User: The target is phenol acid carboxylase from leotiomyceta.

Target sequence: MFLSNSPPANPLPRFQTNTPLDSTFDKDIRDTHLIYDYDAQDADGRPEKWRYEMWFFSEDRIVYAIHGGPMSGRVNYQTATYQCIRPGELWQVNWLEETGTVCSLVYDIPRQKISTLISFSRGHWENPGAAHGDKRNPGDLARWRVLARFGKQNERFMLSEQADIVENFKGRGHLEPIKKDALTF

Starting minibinder: SSDRDFDVDVYKDGDDTYIEFTTPKEDYGEYLIVIGEALPDHDFEIEKKELDDNGLLHVIIKIN

Here is the predicted structure of the unmutated complex.
Amino acid sequence: MFLSNSPPANPLPRFQTNTPLDSTFDKDIRDTHLIYDYDAQDADGRPEKWRYEMWFFSEDRIVYAIHGGPMSGRVNYQTATYQCIRPGELWQVNWLEETGTVCSLVYDIPRQKISTLISFSRGHWENPGAAHGDKRNPGDLARWRVLARFGKQNERFMLSEQADIVENFKGRGHLEPIKKDALTF
Amino acid sequence: SSDRDFDVDVYKDGDDTYIEFTTPKEDYGEYLIVIGEALPDHDFEIEKKELDDNGLLHVIIKIN
Repeated sequence: MFLSNSPPANPLPRFQTNTPLDSTFDKDIRDTHLIYDYDAQDADGRPEKWRYEMWFFSEDRIVYAIHGGPMSGRVNYQTATYQCIRPGELWQVNWLEETGTVCSLVYDIPRQKISTLISFSRGHWENPGAAHGDKRNPGDLARWRVLARFGKQNERFMLSEQADIVENFKGRGHLEPIKKDALTF
Repeated sequence: SSDRDFDVDVYKDGDDTYIEFTTPKEDYGEYLIVIGEALPDHDFEIEKKELDDNGLLHVIIKIN
């Protein structure tokens, strides 16, 4: 018979959550629109650029589009968490997608570079064409959710890449804004 | 297009249920979407995905 010789221990320790968003967010991040190119190769191994586009929409949302490479043709918006690594210099942005893919992006302001970790679900990585389209289209969103259901959790494809920022401005550009309370899942 | 037949074999091995098919590589994604839409309350493990001697993709999926 198992018996406890002492009362329950203190509650498990918790991380300090909700570190306040750094006060430089409005200067460094809000409404910033980035066009950036990854160095890549075509099917014959010849160098080419794969263009991505990111708009830091609000304190908890991003809007993006992909223009080059196998993921090209995807237009999305997502709830994201911003973390200030060093004010005016380095920010990290993290989000989860309906495809089951997890992204972490570091924005290096002085160097004008992007460093990205993408943890693709197997369904997404093996079927990038099925993840094309626009979240605002219900058929596309439903199809994206199917991809998240294929593959084991430890069968992810981990991608670590860097890109050069080629345009950096304020405003939406050609991306559509989202409503304040738009669902992201 | 949706005018293509999506022939799959469904079989059991013990308590587990599997879906097996062979397809050209370019059709693999559509098979997954059709399977996932047909079984909306399930997750899937890809147990096998290999090219056969004829250059076709041979796939076995476990239904969870």

All complexes here are models, and the binding outcomes drawn from them are predictions, not measurements.

In the binder's helix, G29 grazes target N127, and E37 grazes target V146 and R149. Quick check on G29A/E37M: gain, loss, or wash?

Advisor: A predicted gain, making this mutant the incumbent, the design that further swaps build on. A29 rests against target N127, and M37 against target A142 and V146. Methionine probably suits that nonpolar patch better than glutamate, though either swap could be responsible.

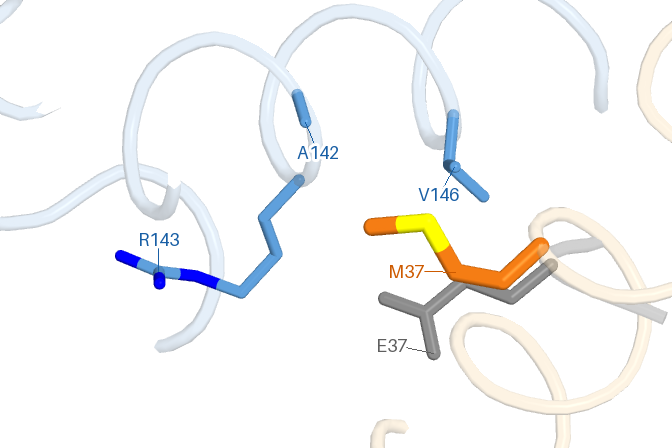
E37M beside target A142, R143 and V146, with the old side chain gray, the new one orange and target residues blue. Throughout, dashed lines are the polar contacts of just the one model drawn; the text counts only contacts that most of the models share.

User: Binder H42, in a loop, makes a backbone hydrogen bond to target R149. Strand residue F44 pairs backbones with target R149 and G151 and presses against R149 and F150. Does H42N/F44L hold on any differently?

Advisor: Yes, its predicted hold is far weaker. Those hydrogen bonds survive, but L44 no longer packs against target R149, binder I35 leaves target F150, and binder P40 loses its bond to R149. Leucine may be too small to replace the ring.

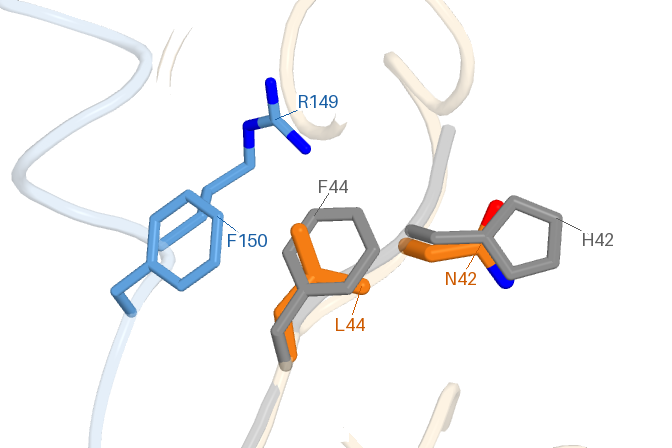
H42N/F44L beside target R149 and F150.

User: Binder D27, in the helix, has no steady target contact, while strand residue E45 lies against target K152. How does D27E/E45D stack up against the incumbent?

Advisor: Ahead in predicted binding, so it becomes the incumbent. E27 still has no steady contact, but binder D45 and E47 both form salt bridges with target K152, and binder Y28 adds packing against target E126. The shorter acid may position the lysine better, though neither swap is isolated.

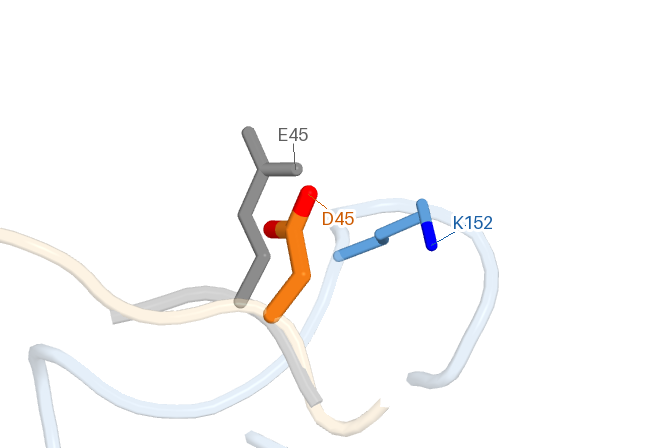
E45D beside target K152.

User: Binder I33, in the helix, sits against target R143, V146 and L147, and F44 against target R149 and F150. Imagine I33E/F44R: how would affinity compare?

Advisor: Predicted affinity is far lower, with no reliable bound arrangement. Both swaps put charges into largely nonpolar packing, where shedding water is probably costly.

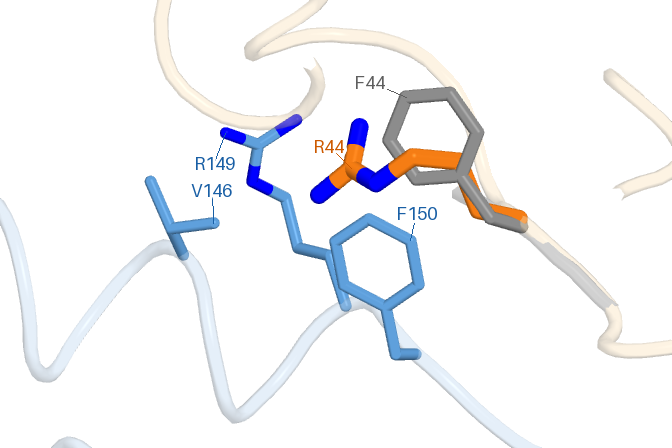
F44R overlaid on the incumbent's pose, beside target V146, R149 and F150.

User: Binder Y28, in the helix, hydrogen-bonds to target E126 and leans on E126 and N127. Loop residue L39 makes a backbone bond to target R149. Say we introduce Y28R/L39Y: gain, loss, or no real change?

Advisor: A large predicted loss. Y39 keeps the backbone bond, and R28 hydrogen-bonds to target N127 and E126's backbone, but the ring's packing disappears. Binder I33 leaves target L147, and binder K49 nears the similarly charged target R122. Lost packing and repulsion may both contribute.

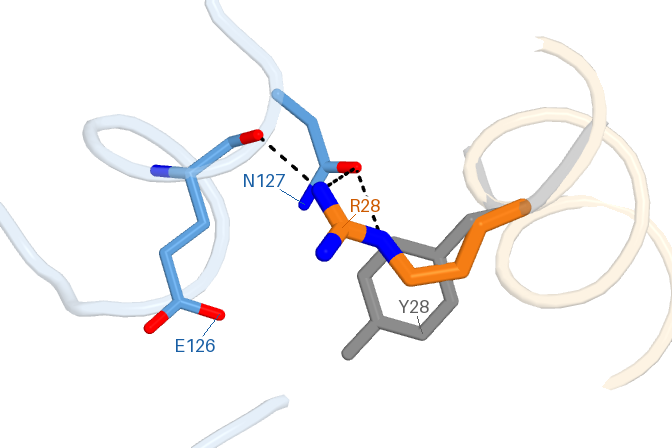
Y28R beside target E126 and N127.

User: Binder P40, in the loop, brushes target R149, and D45 forms a salt bridge with target K152. What is your best estimate: does P40D/D45W strengthen, weaken or preserve binding?

Advisor: It weakens it greatly, by this prediction, leaving no dependable pose. Tryptophan cannot supply the salt bridge, and removing proline may loosen the loop.

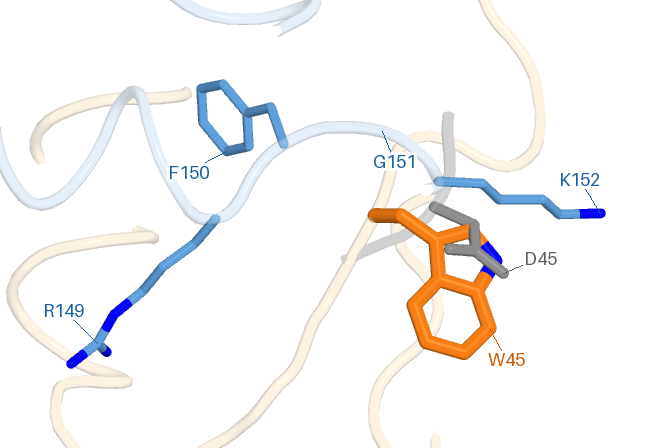
D45W beside target R149, F150, G151 and K152.

User: Binder D41, also in the loop, only skims target R149, while D45 pairs with target K152. Quick check on D41W/D45F: gain, loss, or wash?

Advisor: A predicted loss. W41 remains peripheral. F45 still touches target K152, but both salt bridges to that lysine vanish, and binder Y28 loses its contacts with target E126. Packing against the lysine seems a poor substitute for matching its charge.

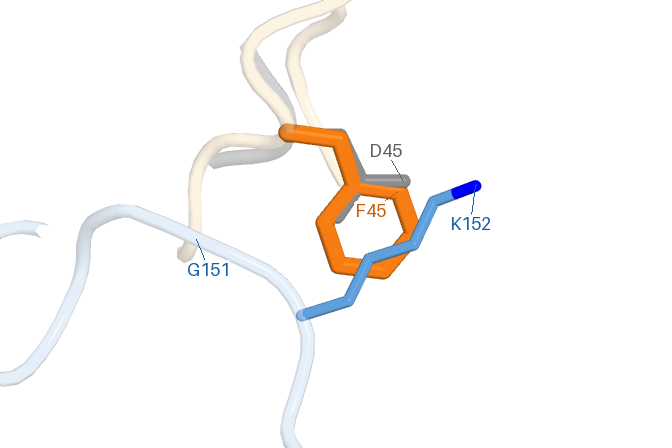
D45F beside target G151 and K152.

User: In the binder's helix, L32 meets target F150, and I33 meets target R143, V146 and L147. Does L32Y/I33L change the binder's hold?

Advisor: Yes, it is predicted to hold far less well, and its placement becomes uncertain. Tyrosine may crowd target F150, or leucine's different branching may fit poorly.

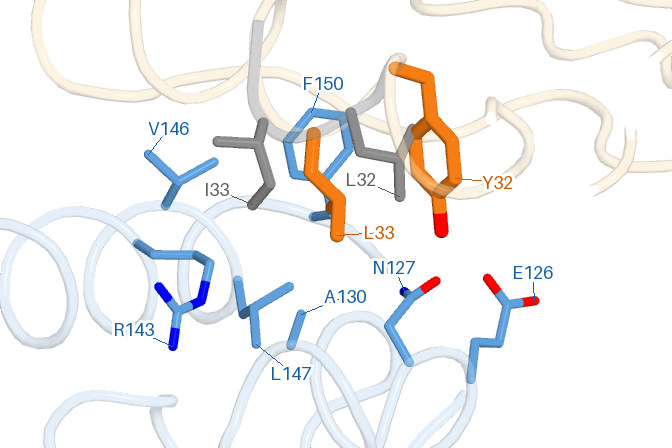
L32Y/I33L overlaid on the incumbent's pose, near target R143, V146, L147 and F150.

User: Binder Y28 contacts target E126 and N127, and D45 bridges to target K152. How does Y28W/D45N stack up?

Advisor: Far behind the incumbent in predicted binding. W28 touches and hydrogen-bonds to target N127 but gives up E126. N45 stays against target K152, yet both salt bridges there disappear. Since asparagine is about aspartate's size, those bridges appear to depend on its charge, though either swap could drive the loss.

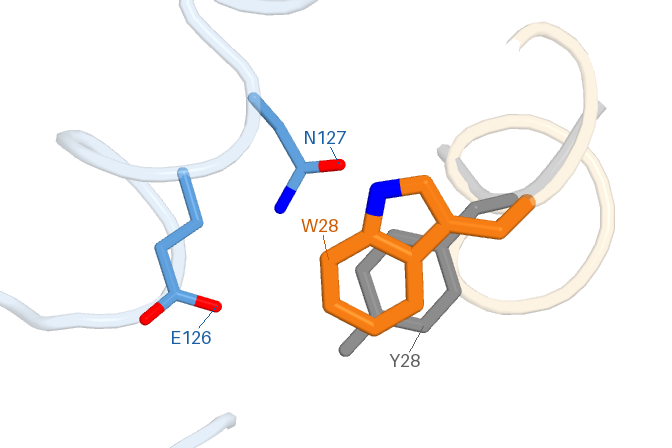
Y28W beside target E126 and N127.

User: Binder D13, in the first strand, has no steady target contact, and A29 rests on target N127. Imagine D13E/A29G: how would affinity compare?

Advisor: Predicted affinity is lower. E13 stays out of contact, G29 trades packing for a backbone hydrogen bond to target N127, and binder Y28 stops packing against target E126. Losing alanine is the likelier cause, since its methyl group provides contact and favors a helix.

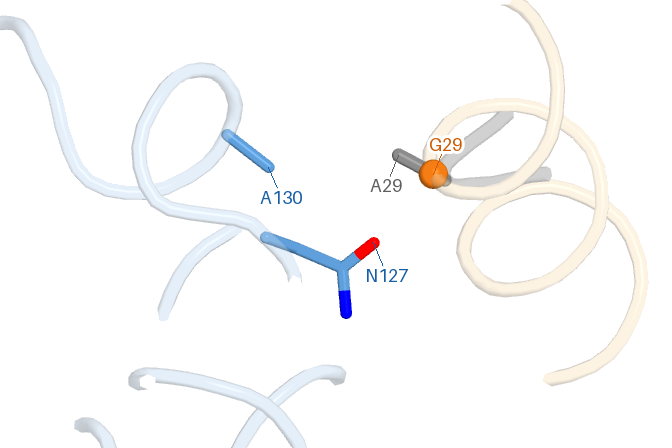
A29G beside target N127 and A130.

User: Binder A29 touches target N127, and M37 covers target A142 and V146. Say we introduce A29M/M37L: gain, loss, or no real change?

Advisor: A predicted loss, even though M29 reaches target N127, G129 and A130, and L37 keeps methionine's partners. Binder I33 loses target L147, so the changed shapes may unseat the helix a little.

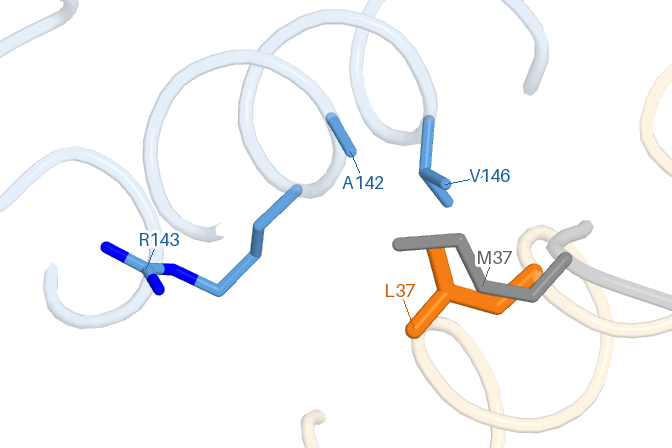
M37L beside target A142, R143 and V146.

User: Binder P40 grazes target R149, and I61, in the fourth strand, contacts target F150. By your estimate, does P40D/I61V strengthen, weaken or preserve binding?

Advisor: It weakens it, as modeled. D40 makes a backbone hydrogen bond to target R149 and V61 still reaches target F150, so the contacts do not explain the drop.

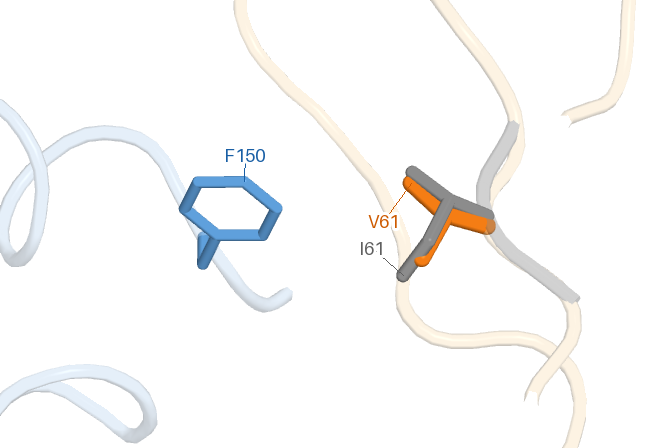
I61V beside target F150.

User: Binder Y28 engages target E126 and N127, and H42 has its backbone bond to target R149. Quick check on Y28H/H42D: gain, loss, or wash?

Advisor: A large predicted loss, without a trustworthy pose. Histidine may lack tyrosine's reach, and D42 may unsettle the loop by adding an acid between binder D41 and D43.

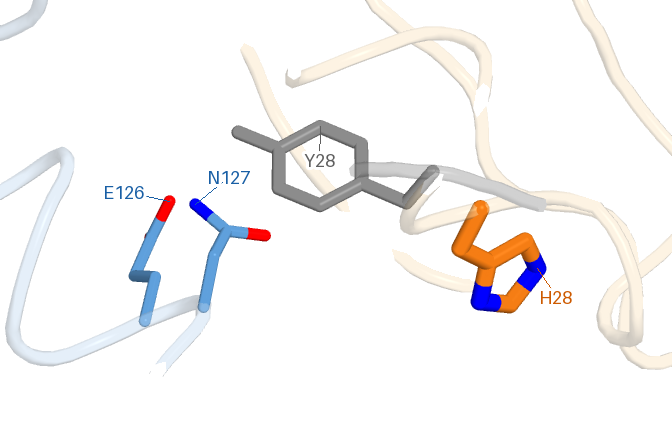
Y28H overlaid on the incumbent's pose, beside target E126 and N127.

User: In the binder's helix, G36 makes a backbone hydrogen bond to target R149, and M37 lies on target A142 and V146. Does G36W/M37Q hold on any differently?

Advisor: Yes, its predicted hold drops sharply, and no clear binding mode emerges. Tryptophan probably cannot fit where glycine approaches so closely, while glutamine brings a polar group to a nonpolar patch.

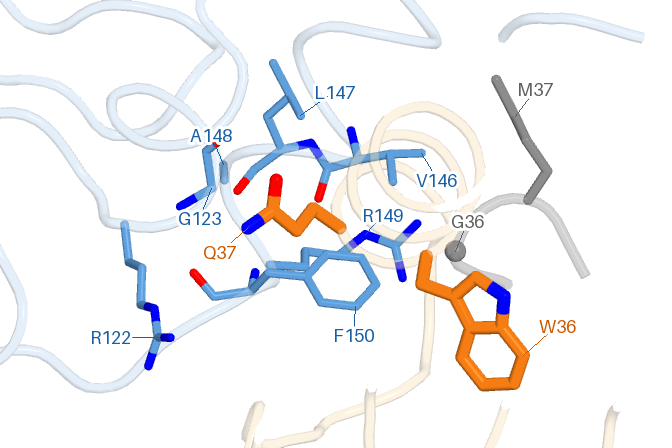
G36W/M37Q overlaid on the incumbent's pose, near target V146, L147, R149 and F150.

User: Binder F44 and I61 both touch target F150, with F44 also against R149. How does F44L/I61S stack up?

Advisor: Far behind, in the prediction. L44 keeps its backbone pairing and F150 contact but loses packing against target R149. S61 hardly reaches target F150, and binder I35 loses it. Both mutants carrying F44L fare badly, which suggests the ring matters, although neither isolates it.

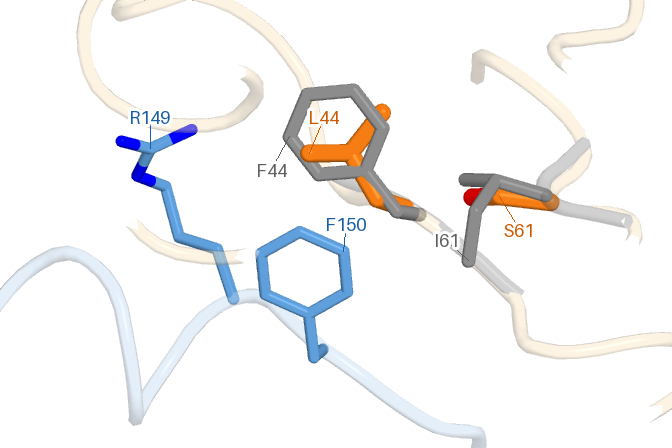
F44L/I61S beside target R149 and F150.

User: Binder P40 skims target R149, and H42 makes a backbone bond to it. Imagine P40G/H42V: how would affinity compare?

Advisor: Computed affinity is far lower, with no convincing placement. Flexible glycine and branched valine may reshape the loop that presents backbone groups to the arginine.

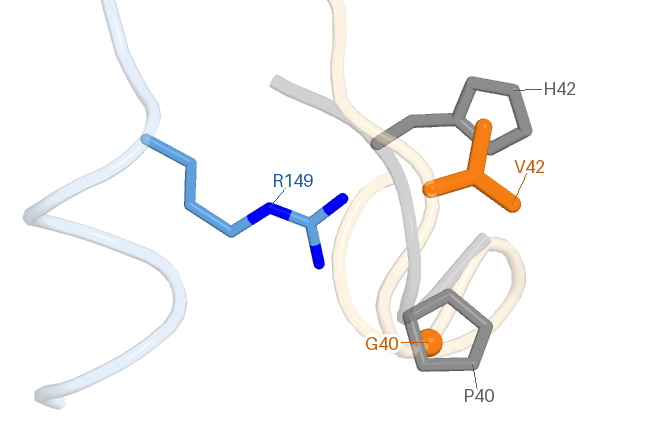
P40G/H42V beside target R149.

User: Binder L32 rests on target F150, and G36 bonds through its backbone to target R149. Say we introduce L32M/G36D: gain, loss, or no real change?

Advisor: A large predicted loss, again with no reliable pose. Despite the nearby arginine, aspartate may lack room at position 36, as tryptophan might, though L32M could also contribute.

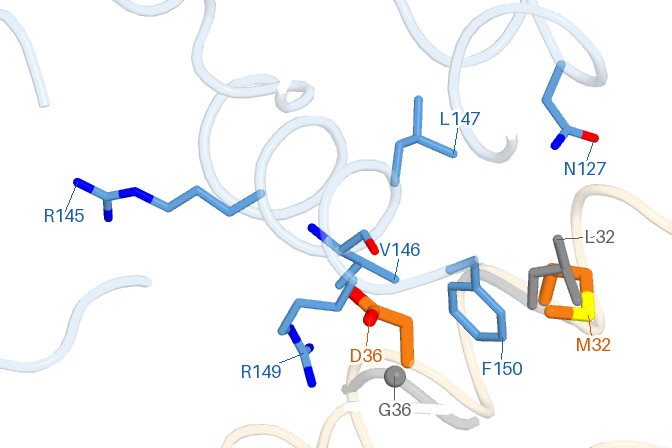
L32M/G36D overlaid on the incumbent's pose, near target V146, R149 and F150.

User: Which design is best overall?

Advisor: The incumbent carrying D27E/G29A/E37M/E45D, predicted to bind far better than the start: SSDRDFDVDVYKDGDDTYIEFTTPKEEYAEYLIVIGMALPDHDFDIEKKELDDNGLLHVIIKIN

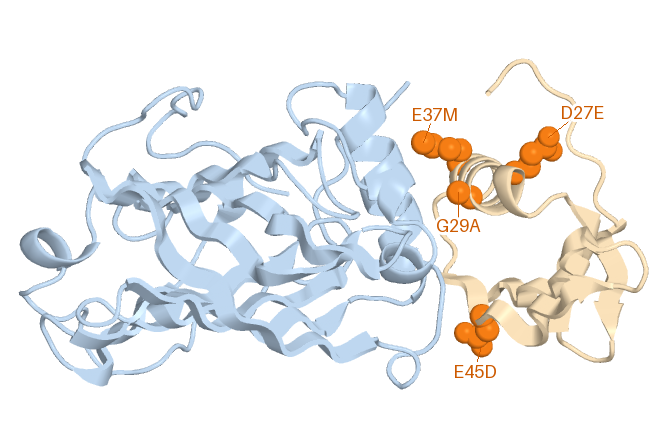
The final complex, with the target pale blue, the binder pale orange and side chains changed from the start as orange spheres.

User: What does this target want from a binder?

Advisor: The predictions favor a nonpolar cluster around target F150, built from binder L32, I35, I46, I61 and an aromatic F44. Nearby, binder I33 and M37 cover the target helix around V146. Target R149 takes backbone hydrogen bonds from binder G36, L39 and H42, while F44 pairs backbones with target R149 and G151.

At the edges, they favor acidic binder D45 and E47 facing target K152, binder Y28 and a basic K49 facing target E126, and a small A29 against target N127.

Because the swaps come in pairs, individual effects are inferred. The predictions argue against charges at binder positions 33 and 44, smaller side chains at 44 and 61, any side chain at 36, replacing Y28, neutralizing D45, and reworking the loop beside target R149.